Q: How can a small helical binder hold a surface where charged side chains, which favor water, surround scattered hydrophobic patches? The target is the HTH-type transcriptional regulator NsrR from Exiguobacterium, and the binder has 72 residues.

Target: MRITQYTDHTIRLLLYLGSNQEDFKKIEDIADHYIISSNHLRKVMRHLSSLRYTETRRGPLGGIRLRRRPHEINIGRLFREIEPLHLIEQIDSPLFPFSNINERWKSMFDQALDAFLKELDKYTLADLIDNPDELFTHLSLK

Starting binder: ESVAARVLKQQAESWEILISEEDRESNDPVEAAHRERIRELRQRLLRLLDQGNPPLGEGARIRQEIVETYMQ

This is the structural model for those sequences.
Amino acid sequence: MRITQYTDHTIRLLLYLGSNQEDFKKIEDIADHYIISSNHLRKVMRHLSSLRYTETRRGPLGGIRLRRRPHEINIGRLFREIEPLHLIEQIDSPLFPFSNINERWKSMFDQALDAFLKELDKYTLADLIDNPDELFTHLSLK
Amino acid sequence: ESVAARVLKQQAESWEILISEEDRESNDPVEAAHRERIRELRQRLLRLLDQGNPPLGEGARIRQEIVETYMQ
């Protein structure tokens, strides 16, 4: 299973913002840090804002910051909201001429998906940034 | 109802919220055209998921096309 570029950019944006929740960050600085398109990151930002993970402010002192604390951002819920679930893209193809075998096959993958998402439900953004001082030092955020 | 179908429905709803907010913020014709295509794809996805045994693989592919359209 492969995480999409969209999900990867989402996680990176949230990690960056989680290192210092109080300050608004400029999207350009985040894009420069990760060497990714500012235009693409703005689109991720808009999506996260519509989901109420982030907030934005206009003007020279504005930018983007987290609206929720890192321990309130559940990884499993985030995946349900944004990940396209490539695992299931091919399960419609019939494996056999009998439809009940195809239904069992699809059911097995749906159960695997459920287990995958339930495992991620155990974690929050805070679990990813377990050492915020070390993260802050590596990202050079102040 | 399958986990995949439930997740895809949830994603379709979140996309409507996002593009409705963007409609209020921008009048750019190119962006508006992308949002209208996303609405069409979203409606197709919801109709597909409303079947008794929906083709979930196609649903996931439509959802991916929504993201690709948005990222243009």

A: It has to cover those patches while giving nearby polar groups suitable partners. Every structure and outcome here is a computational prediction, and none is measured. Each design is built on and compared with the incumbent, the best design so far.

Q: In the binder's first helix, Q11 hydrogen-bonds to the backbone of target R80 and E83, and E22 forms a salt bridge with target R46. Claim: Q11L+E22D and the starting design bind about equally. True or false?

A: False; the variant is predicted to bind worse. Leucine rests against target E81, I82 and E83 but cannot make those hydrogen bonds, and the shorter aspartate hardly reaches R46. Either loss could matter.

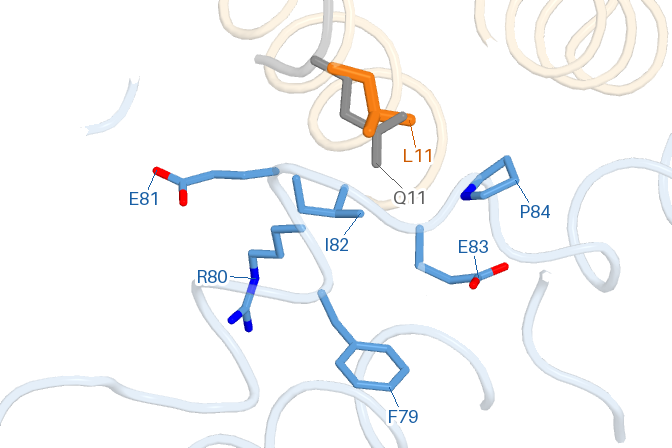
Q11L near target R80, E81 and E83, with the old side chain gray, the new one orange and target residues blue. These views use one predicted model apiece and draw its polar contacts as dashes; a bond that most other predictions lack is treated as absent in the text.

Q: Binder L18 lies against target R46, H47 and S50, while R61, in the binder's third helix, bonds to the backbone of target E89. Does L18K+R61I weaken or strengthen the grip?

A: It greatly weakens the predicted grip. No reliable bound arrangement emerges, so contacts cannot explain why.

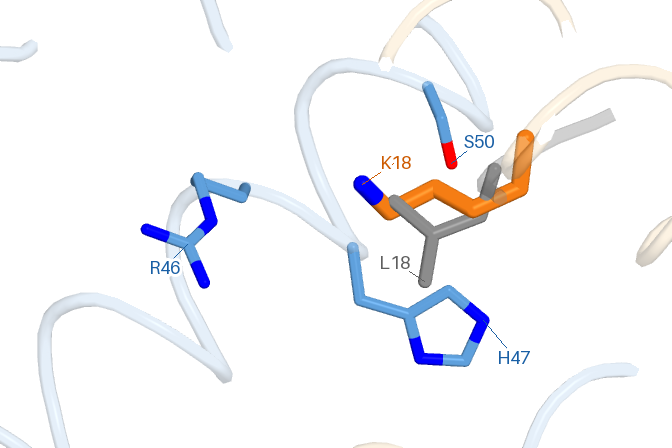
L18K beside target R46, H47 and S50.

Q: L18F+L56V+R61K changes those same positions plus binder L56, whose backbone bonds to target D92. Might it bind more poorly?

A: Yes, much poorer binding is expected. Phenylalanine keeps L18's partners, but valine only grazes D92 and lysine finds no lasting contact. A loosened third helix may be responsible, though no substitution is isolated.

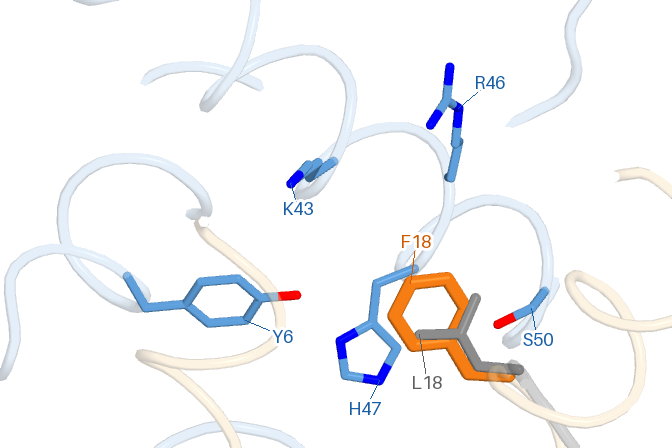
L18F among target R46, H47 and S50.

Q: Binder S14 only brushes target H47, L51 and E81. Any binding penalty from S14Q?

A: None is predicted, and no bonus either. Glutamine hydrogen-bonds to target S50 and meets L51, perhaps just repaying the cost of shedding water. The starting design stays.

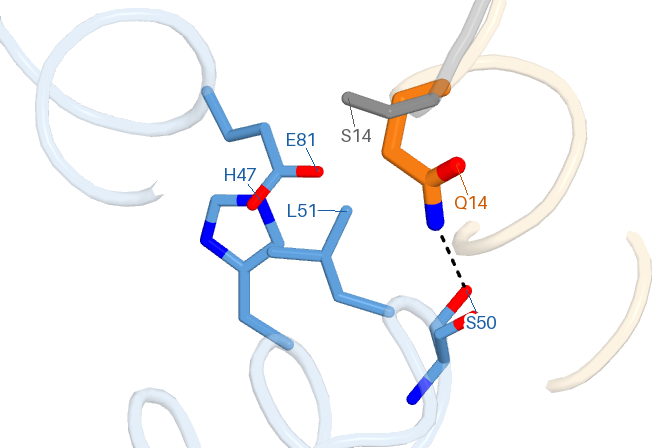
S14Q near target H47, S50 and L51.

Q: Binder S2 skims target D110, binder R63 bonds to the backbone of target I82 and touches P84, and binder V67 meets target Y6. Is S2L+R63K+V67P a stronger binder than the incumbent, or a weaker one?

A: A far weaker one, as modelled. Leucine reaches D110, but lysine and proline make only glancing contacts, the binder shifts, and its Q11 loses its hydrogen bonds. Proline may distort the third helix, although the other substitutions could contribute.

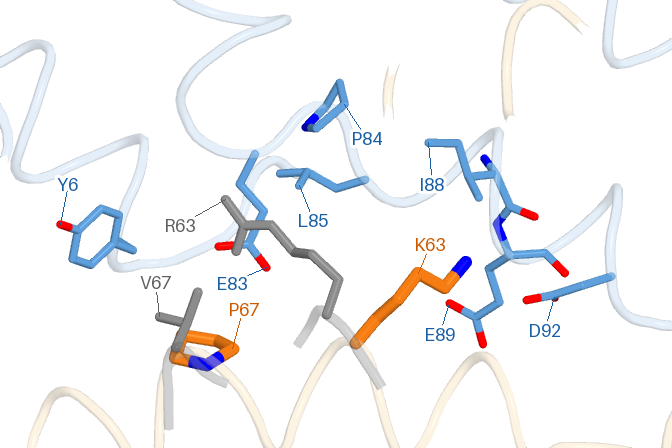
R63K and V67P with target Y6, P84 and E89.

Q: Binder A60 sits against target I88 and E89, while binder S14 remains marginal. Would S14W+A60Y be preferred over the incumbent?

A: No, the incumbent is predicted to bind better. Tryptophan meets target L51, and tyrosine spreads across target P84, L85, H86, I88 and E89. Binder V7 leaves target R80, but the contacts do not clearly explain the decline.

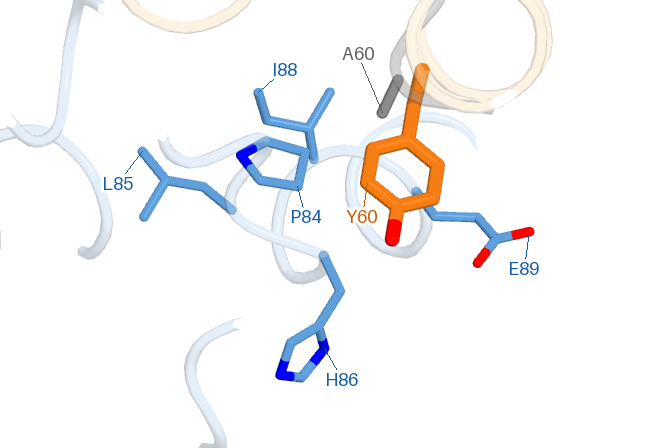
A60Y against target P84, H86, I88 and E89.

Q: Binder I17 and P55 lightly touch target S50 and D92, respectively, and binder Y70 lies along target K43 and hydrogen-bonds with it. Claim: I17V+P55S+Y70E binds about as well as the incumbent. True or false?

A: False; computed binding is far worse. Valine contacts S50, serine bonds to D92 and glutamate keeps a backbone bond to K43, but binder N53 and L56 lose bonds to target E103 and D92. Losing the aromatic ring or the loop's rigid proline could be costly.

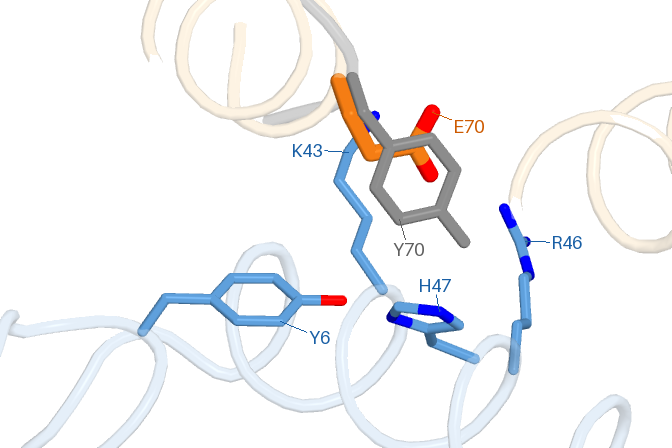
Y70E near target Y6, K43 and R46.

Q: Binder V7 contacts target R80 and L85, and binder M71 contacts target Y6, H40 and K43. Does V7T+M71I weaken or strengthen the grip?

A: Neither; the predicted grip is essentially unchanged, so the incumbent stays. Threonine, shaped like valine, keeps the same neighbors. Isoleucine gives up K43 but gains a backbone bond to H40, plausibly an even trade.

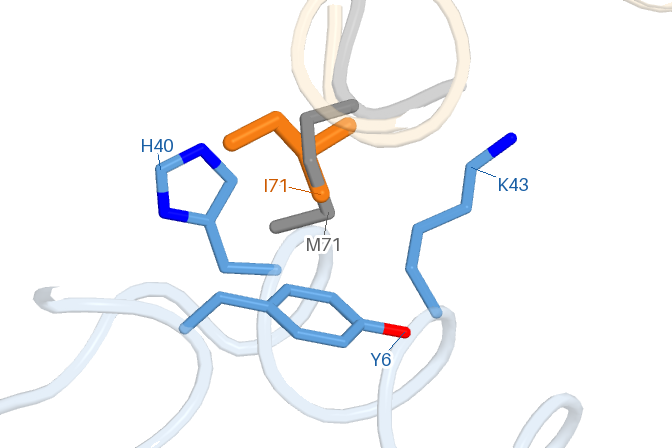
M71I beside target Y6, H40 and K43.

Q: Binder Y70 still leans on target K43. Might Y70W be expected to bind more poorly?

A: No; it should bind better, and it becomes the incumbent. Tryptophan preserves the K43 interactions, reaches target R46, and both touches and hydrogen-bonds to target Y6. Its broader ring probably spans this patch more fully. Binder E21 also gains a salt bridge with target R52.

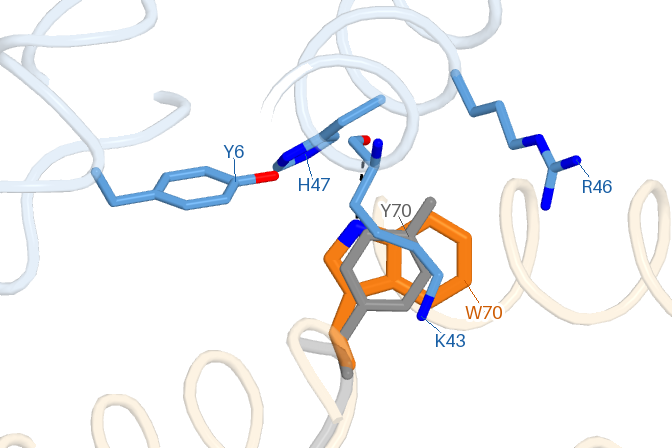
Y70W among target Y6, K43 and R46.

Q: Binder E58 bonds through its backbone to target D92. Any binding penalty from E58F?

A: Yes, a predicted penalty. Phenylalanine finds no stable partner, and binder L56 and R61 lose their bonds to target D92 and E89. The substitution may unsettle the start of the third helix.

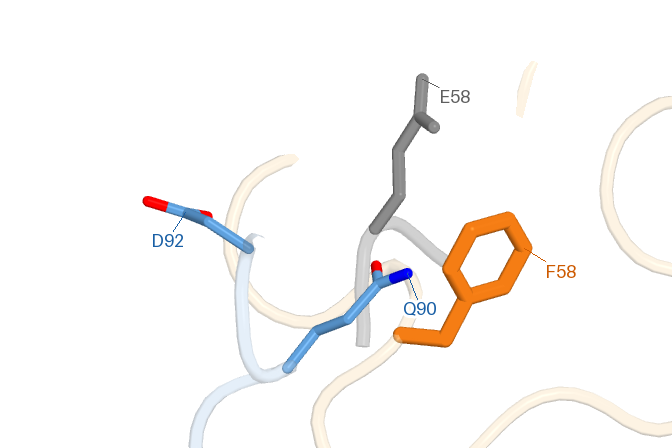
E58F near target Q90 and D92.

Q: Binder W70 now spans target Y6, K43 and R46. Which better describes W70H, a stronger binder or a weaker one?

A: A weaker one, by prediction. Histidine still touches Y6 and K43 but loses the Y6 hydrogen bond and the R46 contact, suggesting that its ring is too small.

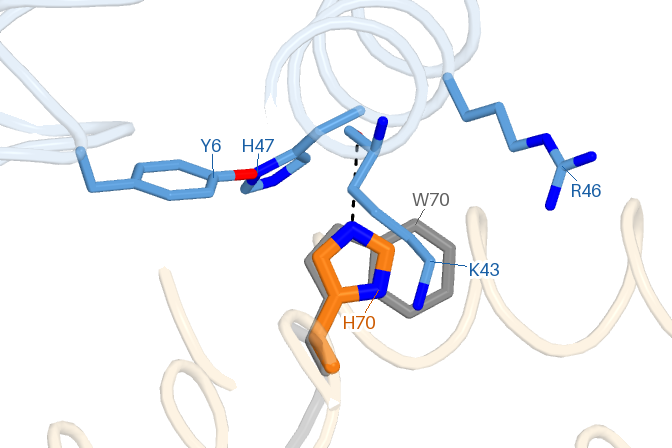
W70H beside target Y6, K43 and R46.

Q: In the incumbent, I17 has no consistent contact and A60 touches target I88. Would I17T+A60K be preferred?

A: No; neither design is predicted to bind better, so the incumbent stays. Threonine remains unengaged. Lysine lies along target P84 and I88 and forms a salt bridge with target E89, but binder R61 lets go of E89, possibly offsetting the gain.

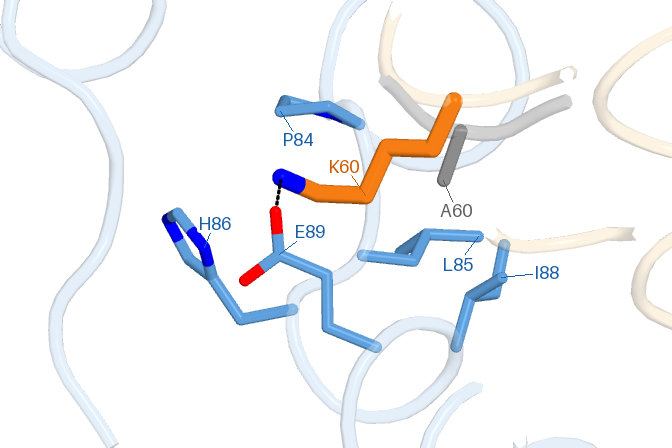
A60K with target P84, I88 and E89.

Q: Binder E22 pairs with the charge of target R46. Claim: E22L and the incumbent bind about equally. True or false?

A: True, about equally in the predictions, and E22 is kept. Leucine rests against R46, so the salt bridge appears dispensable in this design.

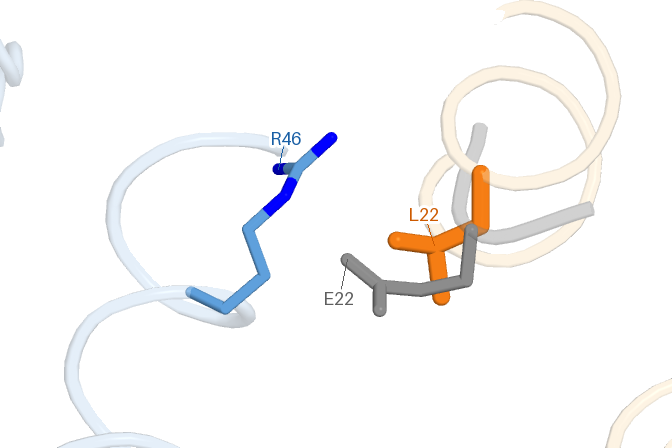
E22L next to target R46.

Q: Binder S14 now grazes only target L51, and binder A60 touches target I88. Does S14G+A60K weaken or strengthen the grip?

A: It strengthens the predicted grip, and both substitutions join W70 in the incumbent. Glycine has no lasting contact, lysine again replaces binder R61 as the partner of target E89, and binder Q11 gains contact with target I82. Removing a side chain might let the first helix settle closer. The earlier tie with I17T+A60K suggests that the accompanying substitution matters, but neither S14G nor A60K is seen alone.

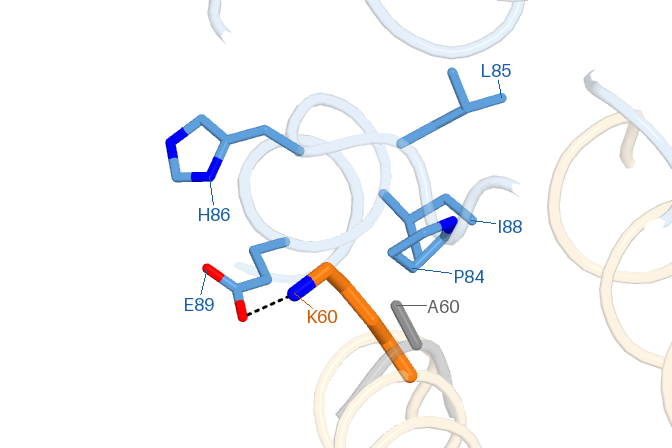
A60K alongside target P84, I88 and E89.

Q: Binder W15 touches target H47, binder R63 engages target I82 and P84, and binder M71 meets target Y6, H40 and K43. Might W15Y+R63Q+M71V bind more poorly?

A: No; better binding is expected, and all three are carried forward. Tyrosine keeps H47, glutamine keeps P84 without the I82 bond, and valine keeps Y6 and H40. Binder Q10 now reaches target R80, and binder E21 bonds to target S50. The smaller side chains may together seat the helices better.

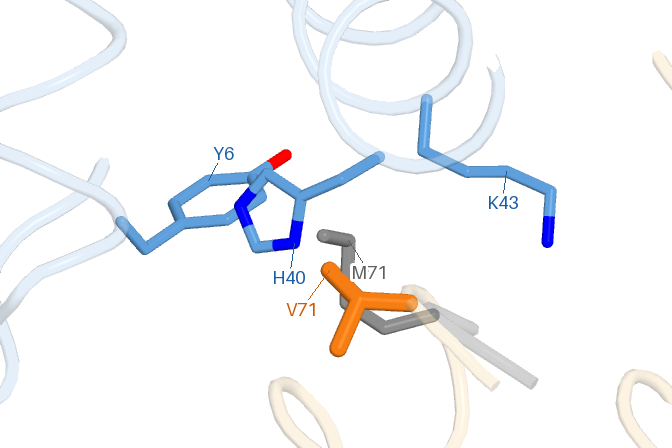
M71V near target Y6, H40 and K43.

Q: Binder E22 still forms its salt bridge with target R46. Any binding penalty from E22M?

A: Yes, a large one is predicted. Methionine touches R46 without pairing with its charge, binder Q11 loses target I82, and binder E21 loses its bond to target S50. Since leucine is tolerated in an earlier incumbent, lost charge alone is an incomplete explanation; the surrounding substitutions or methionine's flexibility may matter.

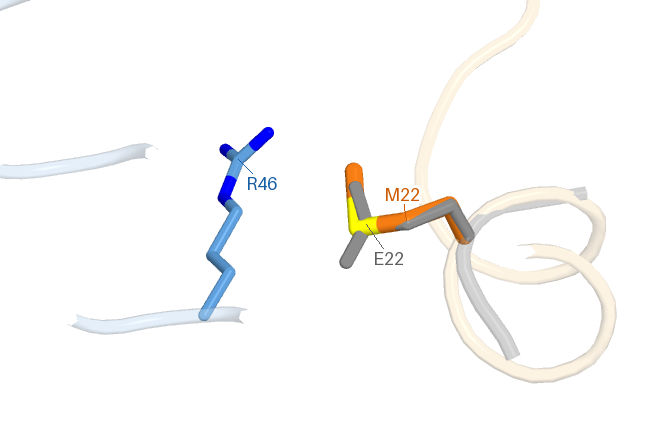
E22M next to target R46.

Q: Binder Y15 meets target H47, binder W70 spans target Y6, K43 and R46, and binder V71 touches target Y6 and H40. Is Y15F+W70L+V71M stronger or weaker than the incumbent?

A: Much weaker, as computed. Phenylalanine and methionine keep those positions' partners, whereas leucine scarcely reaches Y6 and K43. Losing tryptophan is the likeliest cause, consistent with W70H, though it is not isolated here.

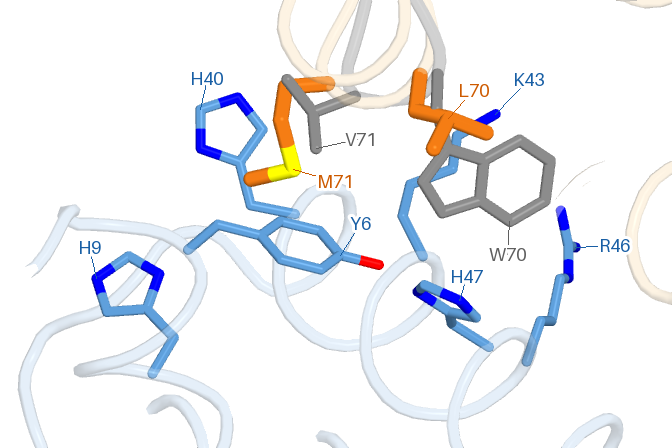
W70L and V71M among target Y6, H40, K43 and R46.

Q: E31, in the binder's second helix, has no persistent target contact. Would E31A be preferred over the incumbent?

A: No, the incumbent is expected to bind better. Alanine is equally unengaged, and the contacts do not explain the loss.

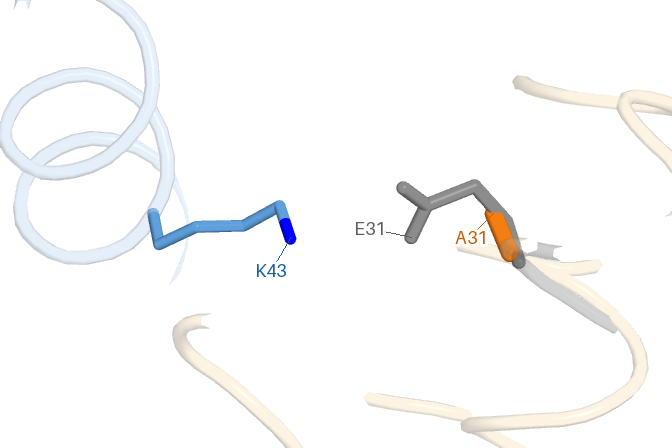
E31A shown with target K43.

Q: Which design is best overall?

A: The one carrying S14G+W15Y+A60K+R63Q+Y70W+M71V. It is predicted to bind far better than the start, with a confidently modelled interface.

Final binder: ESVAARVLKQQAEGYEILISEEDRESNDPVEAAHRERIRELRQRLLRLLDQGNPPLGEGKRIQQEIVETWVQ

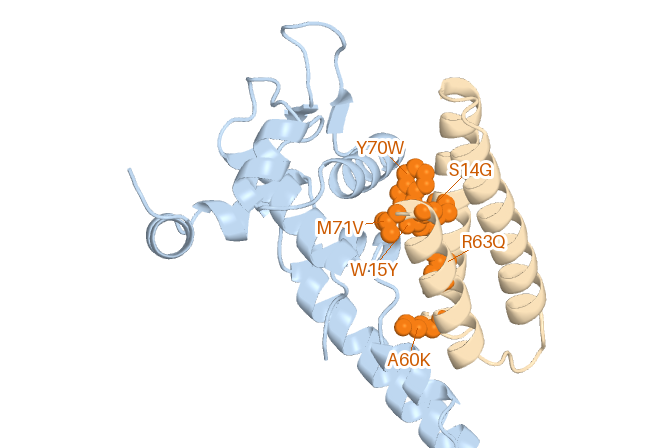
The final complex, with the target pale blue, the binder pale orange and side chains that differ from the start as orange spheres.

Q: What does this target want from a binder?

A: The predictions most clearly favor a large aromatic side chain at binder position 70, where tryptophan covers target Y6, K43 and R46. Beside it, compact binder V67 and V71 rest on target Y6. Binder K60 suits the target's P84, I88 and E89, offering a hydrocarbon stem and a positive tip. Its benefit, like that of G14, Y15, Q63 and V71, appears only in combination.

Along the first helix, the favored designs keep hydrophobic V3, V7 and L18, a Q11 that bonds to the target backbone, and acidic E21 and E22 facing target R52 and R46. They also preserve hydrogen bonds from binder N53 to target E103 and K106, and from the backbone of binder L56 and G57 to target D92.

The predictions argue against shrinking binder W70, and against E58F, E22M and E31A. Proline within the third helix and bulky rings at binder positions 14 and 60 are also suspect, though seen only alongside other substitutions. Extra contacts alone do not ensure better predicted binding.